The target is a carrier domain-containing protein from Actinomycetes.

Target sequence: MHTLDQTEISNRVLAVLEKRFGDAARALTADADLSDTLPGFDSLAALEYVNSVEGEFGIEVDFVGDDVRHWFSTLGRTTEYVRERVEDMTA

Starting binder sequence: QNFSEEEQERLYRKYYPALQKAIRKIERNIERLQEGDVDEEEVERLLSNISFLFDAAAEILAKLYSLDLSPEQRELVKKAARKVEELKREASQ

In silico complex, binder last:
Amino acid sequence: MHTLDQTEISNRVLAVLEKRFGDAARALTADADLSDTLPGFDSLAALEYVNSVEGEFGIEVDFVGDDVRHWFSTLGRTTEYVRERVEDMTA
Amino acid sequence: QNFSEEEQERLYRKYYPALQKAIRKIERNIERLQEGDVDEEEVERLLSNISFLFDAAAEILAKLYSLDLSPEQRELVKKAARKVEELKREASQ
Repeated sequence: MHTLDQTEISNRVLAVLEKRFGDAARALTADADLSDTLPGFDSLAALEYVNSVEGEFGIEVDFVGDDVRHWFSTLGRTTEYVRERVEDMTA
Repeated sequence: QNFSEEEQERLYRKYYPALQKAIRKIERNIERLQEGDVDEEEVERLLSNISFLFDAAAEILAKLYSLDLSPEQRELVKKAARKVEELKREASQ
């Protein structure tokens, strides 16, 4: 059984961001607000980021049940969201 | 800078479906908001997600209007824009 740890998830989320934002994403800390830190991270980019994370981990983000703006505002929050969703799938 | 015809078609095929998906997500959030038994925390979450989706839809519309749309594409985008405005009125009720 493969269990993803937080570091592996974080690195994969960072790779999603790095694909679009290049070197700006490489310097991200877990707590850095993405919209304040990444040039061009507008609401459309944020939605595309959510969609990309869904594809990367095979999860479905619930826009009715989850505070999407909160969970996708930083690398650390997105990492935690993914970890919880992936663990639910394997439980 | 102006995009080639091929690049403009690629961007339309990317953004028009993205707009339709955003509209459907907004509709679902408004439907939940209108059901009446939502507590304060749920209302705050639904409104936050709706606001995010409206902002994204506005950005998508700006992208689409920057393209040299065919008359048919322009009518489809106009219809979608009117739907977004309708949803804004519904969300304020």

All structures and effects on binding described here come from computation, not from experiment.

## Variant 1: K14H and N29L

True or false: K14H with N29L is predicted to weaken binding to the target.

Result: False; predicted binding strengthens. On the binder's first helix, H14 replaces a salt bridge to target E48 with a hydrogen bond. L29 rests against target F63 and V64, which asparagine only grazed. Better hydrophobic cover may explain the gain, though neither mutation is tested alone. Both carry forward into the reference, the best design so far.

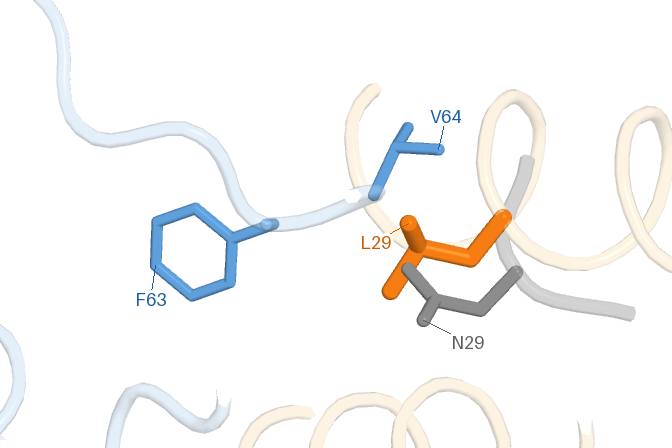
N29L beside target F63 and V64, with the old side chain gray, the new one orange and target residues blue. Only one of the repeated predictions is pictured each time, with dashes for its possible hydrogen bonds; the text follows the consensus of the predictions, so the two can differ.

## Variant 2: A57S

Is A57S expected to enhance or reduce affinity?

Result: Neither is expected. This second-helix position makes no lasting target contact as alanine or serine, so the added hydroxyl probably matters little. The reference keeps A57.

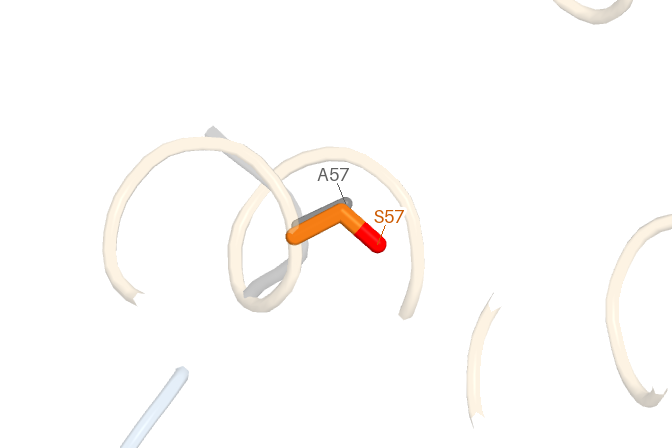
A57S, with no target residue near enough to draw.

## Variant 3: L53Q

Would L53Q hurt the binder's grip on the target?

Result: Yes, predicted binding falls sharply. From the second helix, L53 touches target L47 and F63, whereas glutamine keeps only L47. A polar amide seems a poor match for this hydrophobic patch. L53 stays.

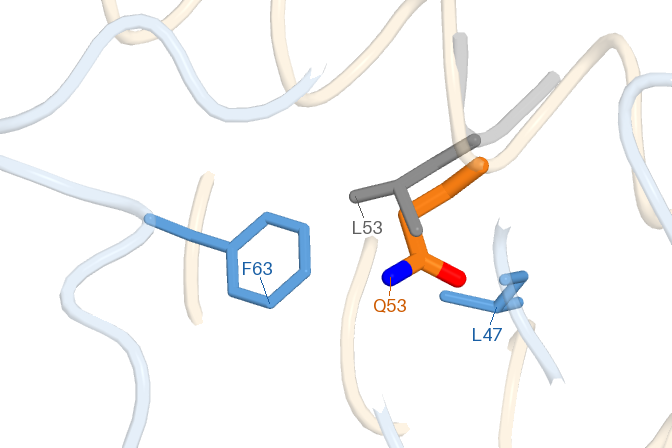
L53Q with target L47 and F63.

## Variant 4: L29V and N49D

Is binding increased, decreased or unchanged by L29V with N49D?

Result: Greatly decreased, by prediction. The shorter valine reaches target F63 but not V64. On the second helix, N49 hydrogen-bonds to the backbone of target F63, D66 and V68, and aspartate loses these bonds, plausibly because it cannot donate hydrogens to backbone carbonyls. Either mutation could be responsible, and neither is kept.

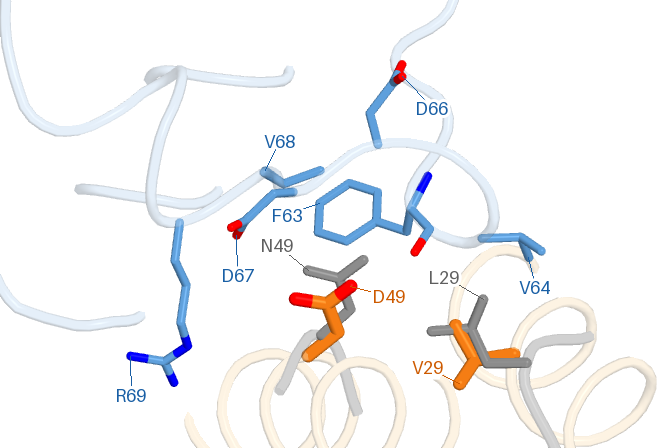
N49D and L29V with target F63, V64 and D66 through R69.

## Variant 5: K21E

What is your best estimate: does K21E strengthen, weaken or preserve binding?

Result: It preserves binding, by this estimate. K21, on the first helix, only brushes target N51, and glutamate finds no stable partner. So marginal a contact may explain why reversing the charge is tolerated. The reference keeps K21.

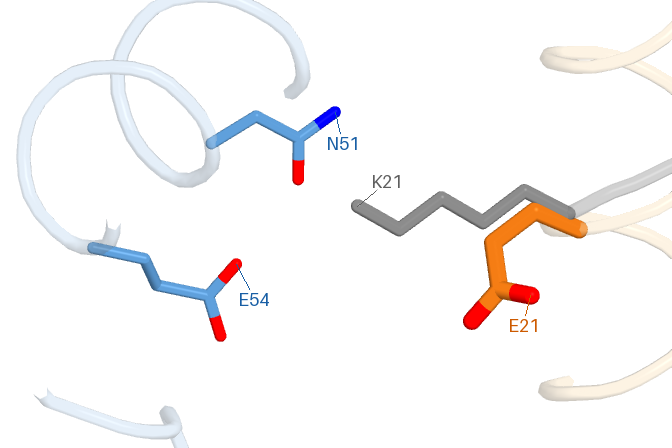
K21E near target N51 and E54.

## Variant 6: L46K

True or false: L46K is predicted to make a weaker binder.

Result: True, predicted binding weakens. Both side chains meet target V64 from the second helix, but lysine brings a charge to a nonpolar partner, which may be the cost. Binder F52 also loses touch with target V68. L46 stays.

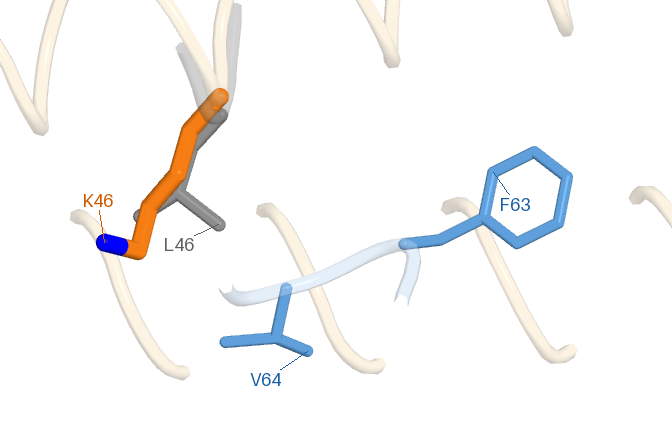
L46K beside target F63 and V64.

## Variant 7: H14E

Should H14E be expected to raise or lower affinity?

Result: It is expected to lower it. Histidine's hydrogen bond to target E48 gives way to neighboring negative charges, which probably repel. The salt bridge from binder D55 to target R69 also disappears. H14 is retained.

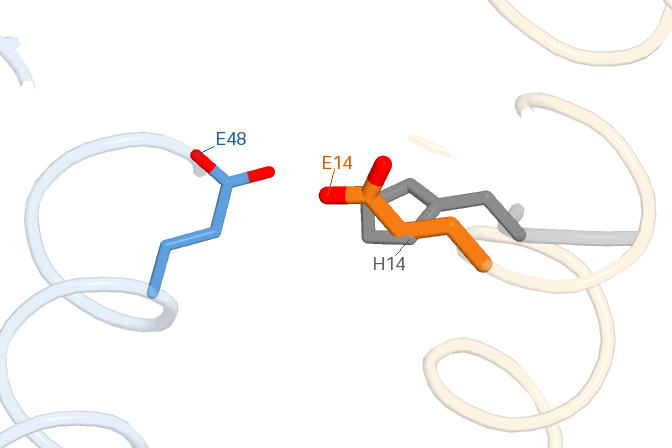
H14E opposite target E48.

## Variant 8: L46F and A56P

Would L46F with A56P loosen the binder's hold?

Result: Yes, the modelled hold weakens. F46 still meets target V64, and P56 adds target L44 to alanine's contacts with S43 and L47. However, binder F52 loses target S43, binder L53 loses L47, and the bridge to target R69 breaks. Proline may distort the second helix, but its effect cannot be separated from phenylalanine's. Both are dropped.

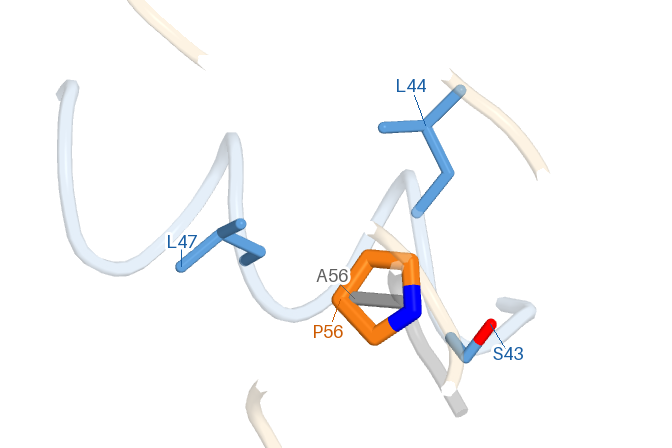
A56P with target S43, L44 and L47.

## Variant 9: Y15R

How would you classify binding after Y15R: increased, decreased or unchanged?

Result: Steeply decreased, as computed. Y15, on the first helix, lies against target L44, while arginine makes no lasting target contact. Binder E59 also loses its hydrogen bond to the L44 backbone. The aromatic ring likely covers this leucine in a way that a flexible, charged chain cannot. Y15 stays.

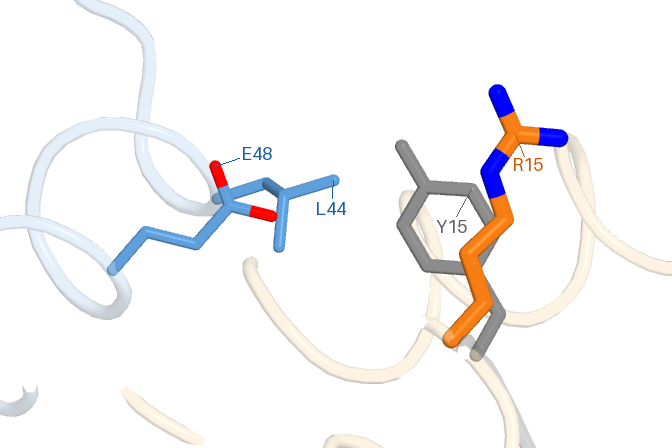
Y15R near target L44 and E48.

## Variant 10: L29Q

By your best estimate, does L29Q strengthen, weaken or preserve binding?

Result: It weakens binding greatly, by this estimate. Glutamine still touches target F63 and V64, so reach alone does not explain the loss. Together with the starting asparagine, this suggests that a polar amide suits these nonpolar partners less well than leucine does. L29 remains.

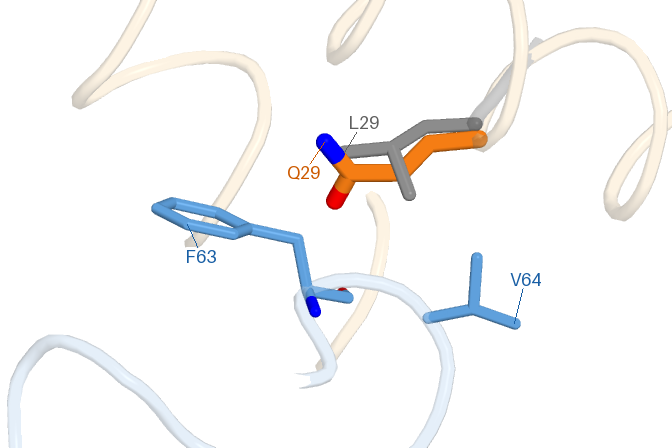
L29Q against target F63 and V64.

## Variant 11: A22K

True or false: A22K is predicted to reduce binding.

Result: True, and the predicted loss is large. A22, on the first helix, just grazes target L47. Lysine contacts it more fully, but binder L29 loses target V64 and binder F52 loses target F63. A long, charged side chain probably crowds this hydrophobic region. A22 is kept.

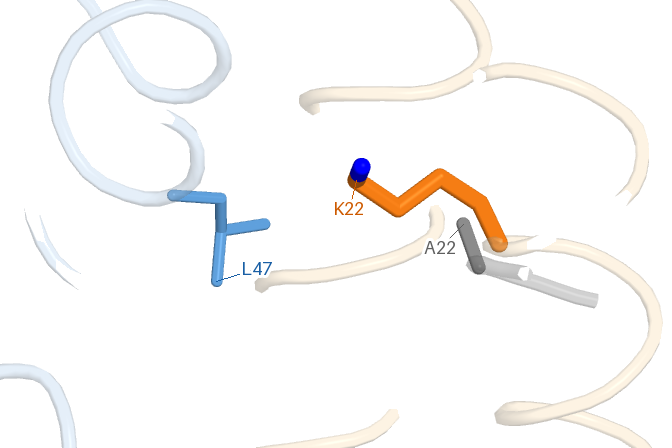
A22K next to target L47.

## Variant 12: K25R

Is K25R expected to be affinity-enhancing or affinity-reducing?

Result: It is expected to be enhancing. On the first helix, arginine keeps lysine's contact with target F63 while adding a hydrogen bond to target N51 and a salt bridge to target E54. Binder K21 now pairs with E54 too. Arginine's broad guanidinium group likely lets it engage both polar partners at once. This variant becomes the reference.

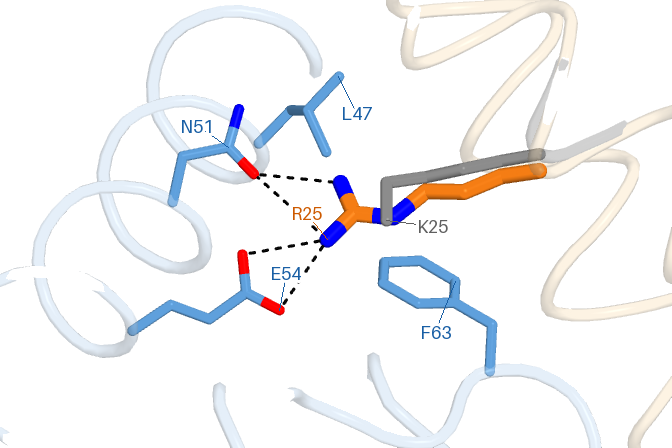
K25R with target L47, N51, E54 and F63.

## Variant 13: R25H

Would R25H hurt the binder's grip?

Result: Yes, it is predicted to weaken it. Histidine still touches target F63 but gives up the bonds to N51 and E54, probably because it is shorter and mostly uncharged. A new hydrogen bond from binder K21 to target N51 apparently does not compensate. R25 stays.

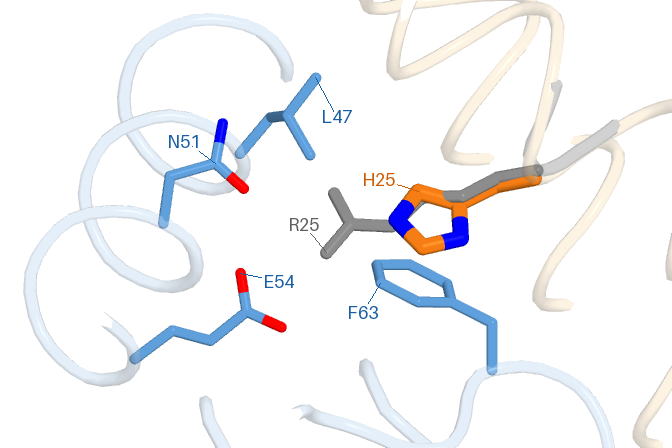
R25H with target L47, N51, E54 and F63.

## Variant 14: R45K

Does R45K leave binding increased, decreased or unchanged?

Result: Essentially unchanged, by prediction. R45, on the second helix, hydrogen-bonds to the backbone of target V64 and G65 and lies along the loop through D67. Lysine keeps only the G65 bond and the D67 contact, which may be enough given that the positive charge remains. The reference keeps R45.

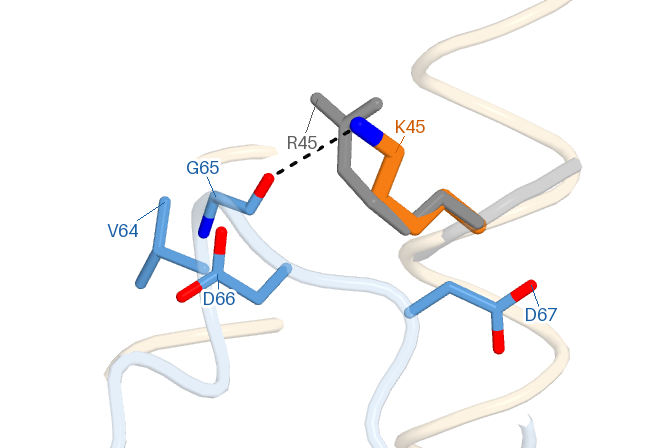
R45K along target V64, G65, D66 and D67.

## Variant 15: E59Q

Would you estimate that E59Q strengthens, weakens or preserves binding?

Result: It preserves binding, by this estimate. On the second helix, E59 sits near the like charge of target D42 and hydrogen-bonds to the backbone of target L44. Glutamine still touches L44 but removes both the repulsion and the bond, changes that may cancel. E59 stays.

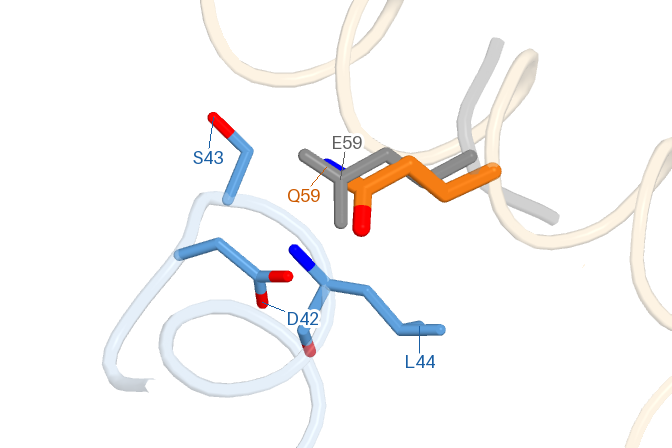
E59Q near target D42, S43 and L44.

## Variant 16: R25K and A56Y

True or false: R25K with A56Y is predicted to make a weaker binder.

Result: True, a far weaker one by prediction. Lysine loses the bonds to target N51 and E54. Tyrosine touches target L44 and L47 but not S43, and binder F52 loses target S43 and F63. The drop exceeds the earlier gain from K25R, suggesting that the bulky ring adds harm through crowding. Neither mutation is kept.

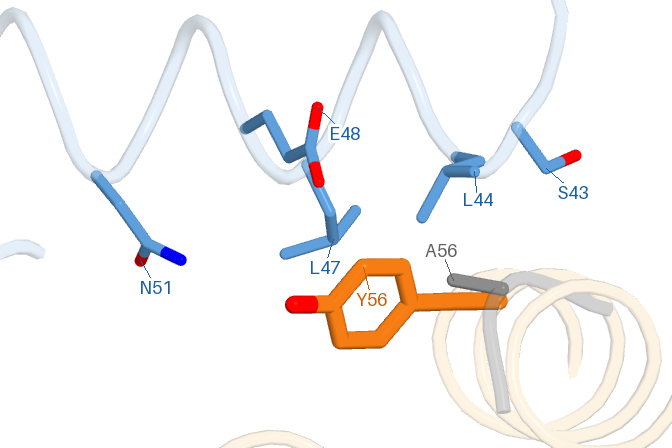
A56Y among target S43, L44, L47, E48 and N51.

## The final design and what the target wants

The best design is variant 12, which carries K14H, K25R and N29L. It is predicted to bind far better than the starting design, and its interface is modelled with confidence.

Final binder sequence: QNFSEEEQERLYRHYYPALQKAIRRIERLIERLQEGDVDEEEVERLLSNISFLFDAAAEILAKLYSLDLSPEQRELVKKAARKVEELKREASQ

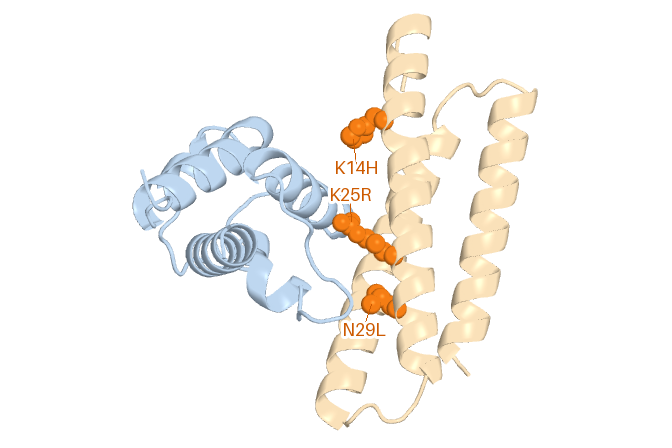
The whole final complex, with the target pale blue, the binder pale orange and side chains that differ from the start as orange spheres.

The predictions favor nonpolar cover for target L44, L47, F63 and V64, supplied by Y15 and leucines at binder positions 29, 46 and 53. Binder F52 spans target L47 and F63, though it is never varied. Small side chains appear to suit binder positions 22 and 56, with the evidence at 56 coming only from paired mutations.

Around this core, they favor arginine at binder position 25 for target N51 and E54, histidine over glutamate at 14 opposite target E48, and probably asparagine at 49 for the target's loop backbone. Binder positions 21, 45, 57 and 59 tolerate the substitutions tried. The changes to avoid are polar or charged replacements at the hydrophobic contacts, added bulk at the alanines beside target L47, and a negative charge facing target E48.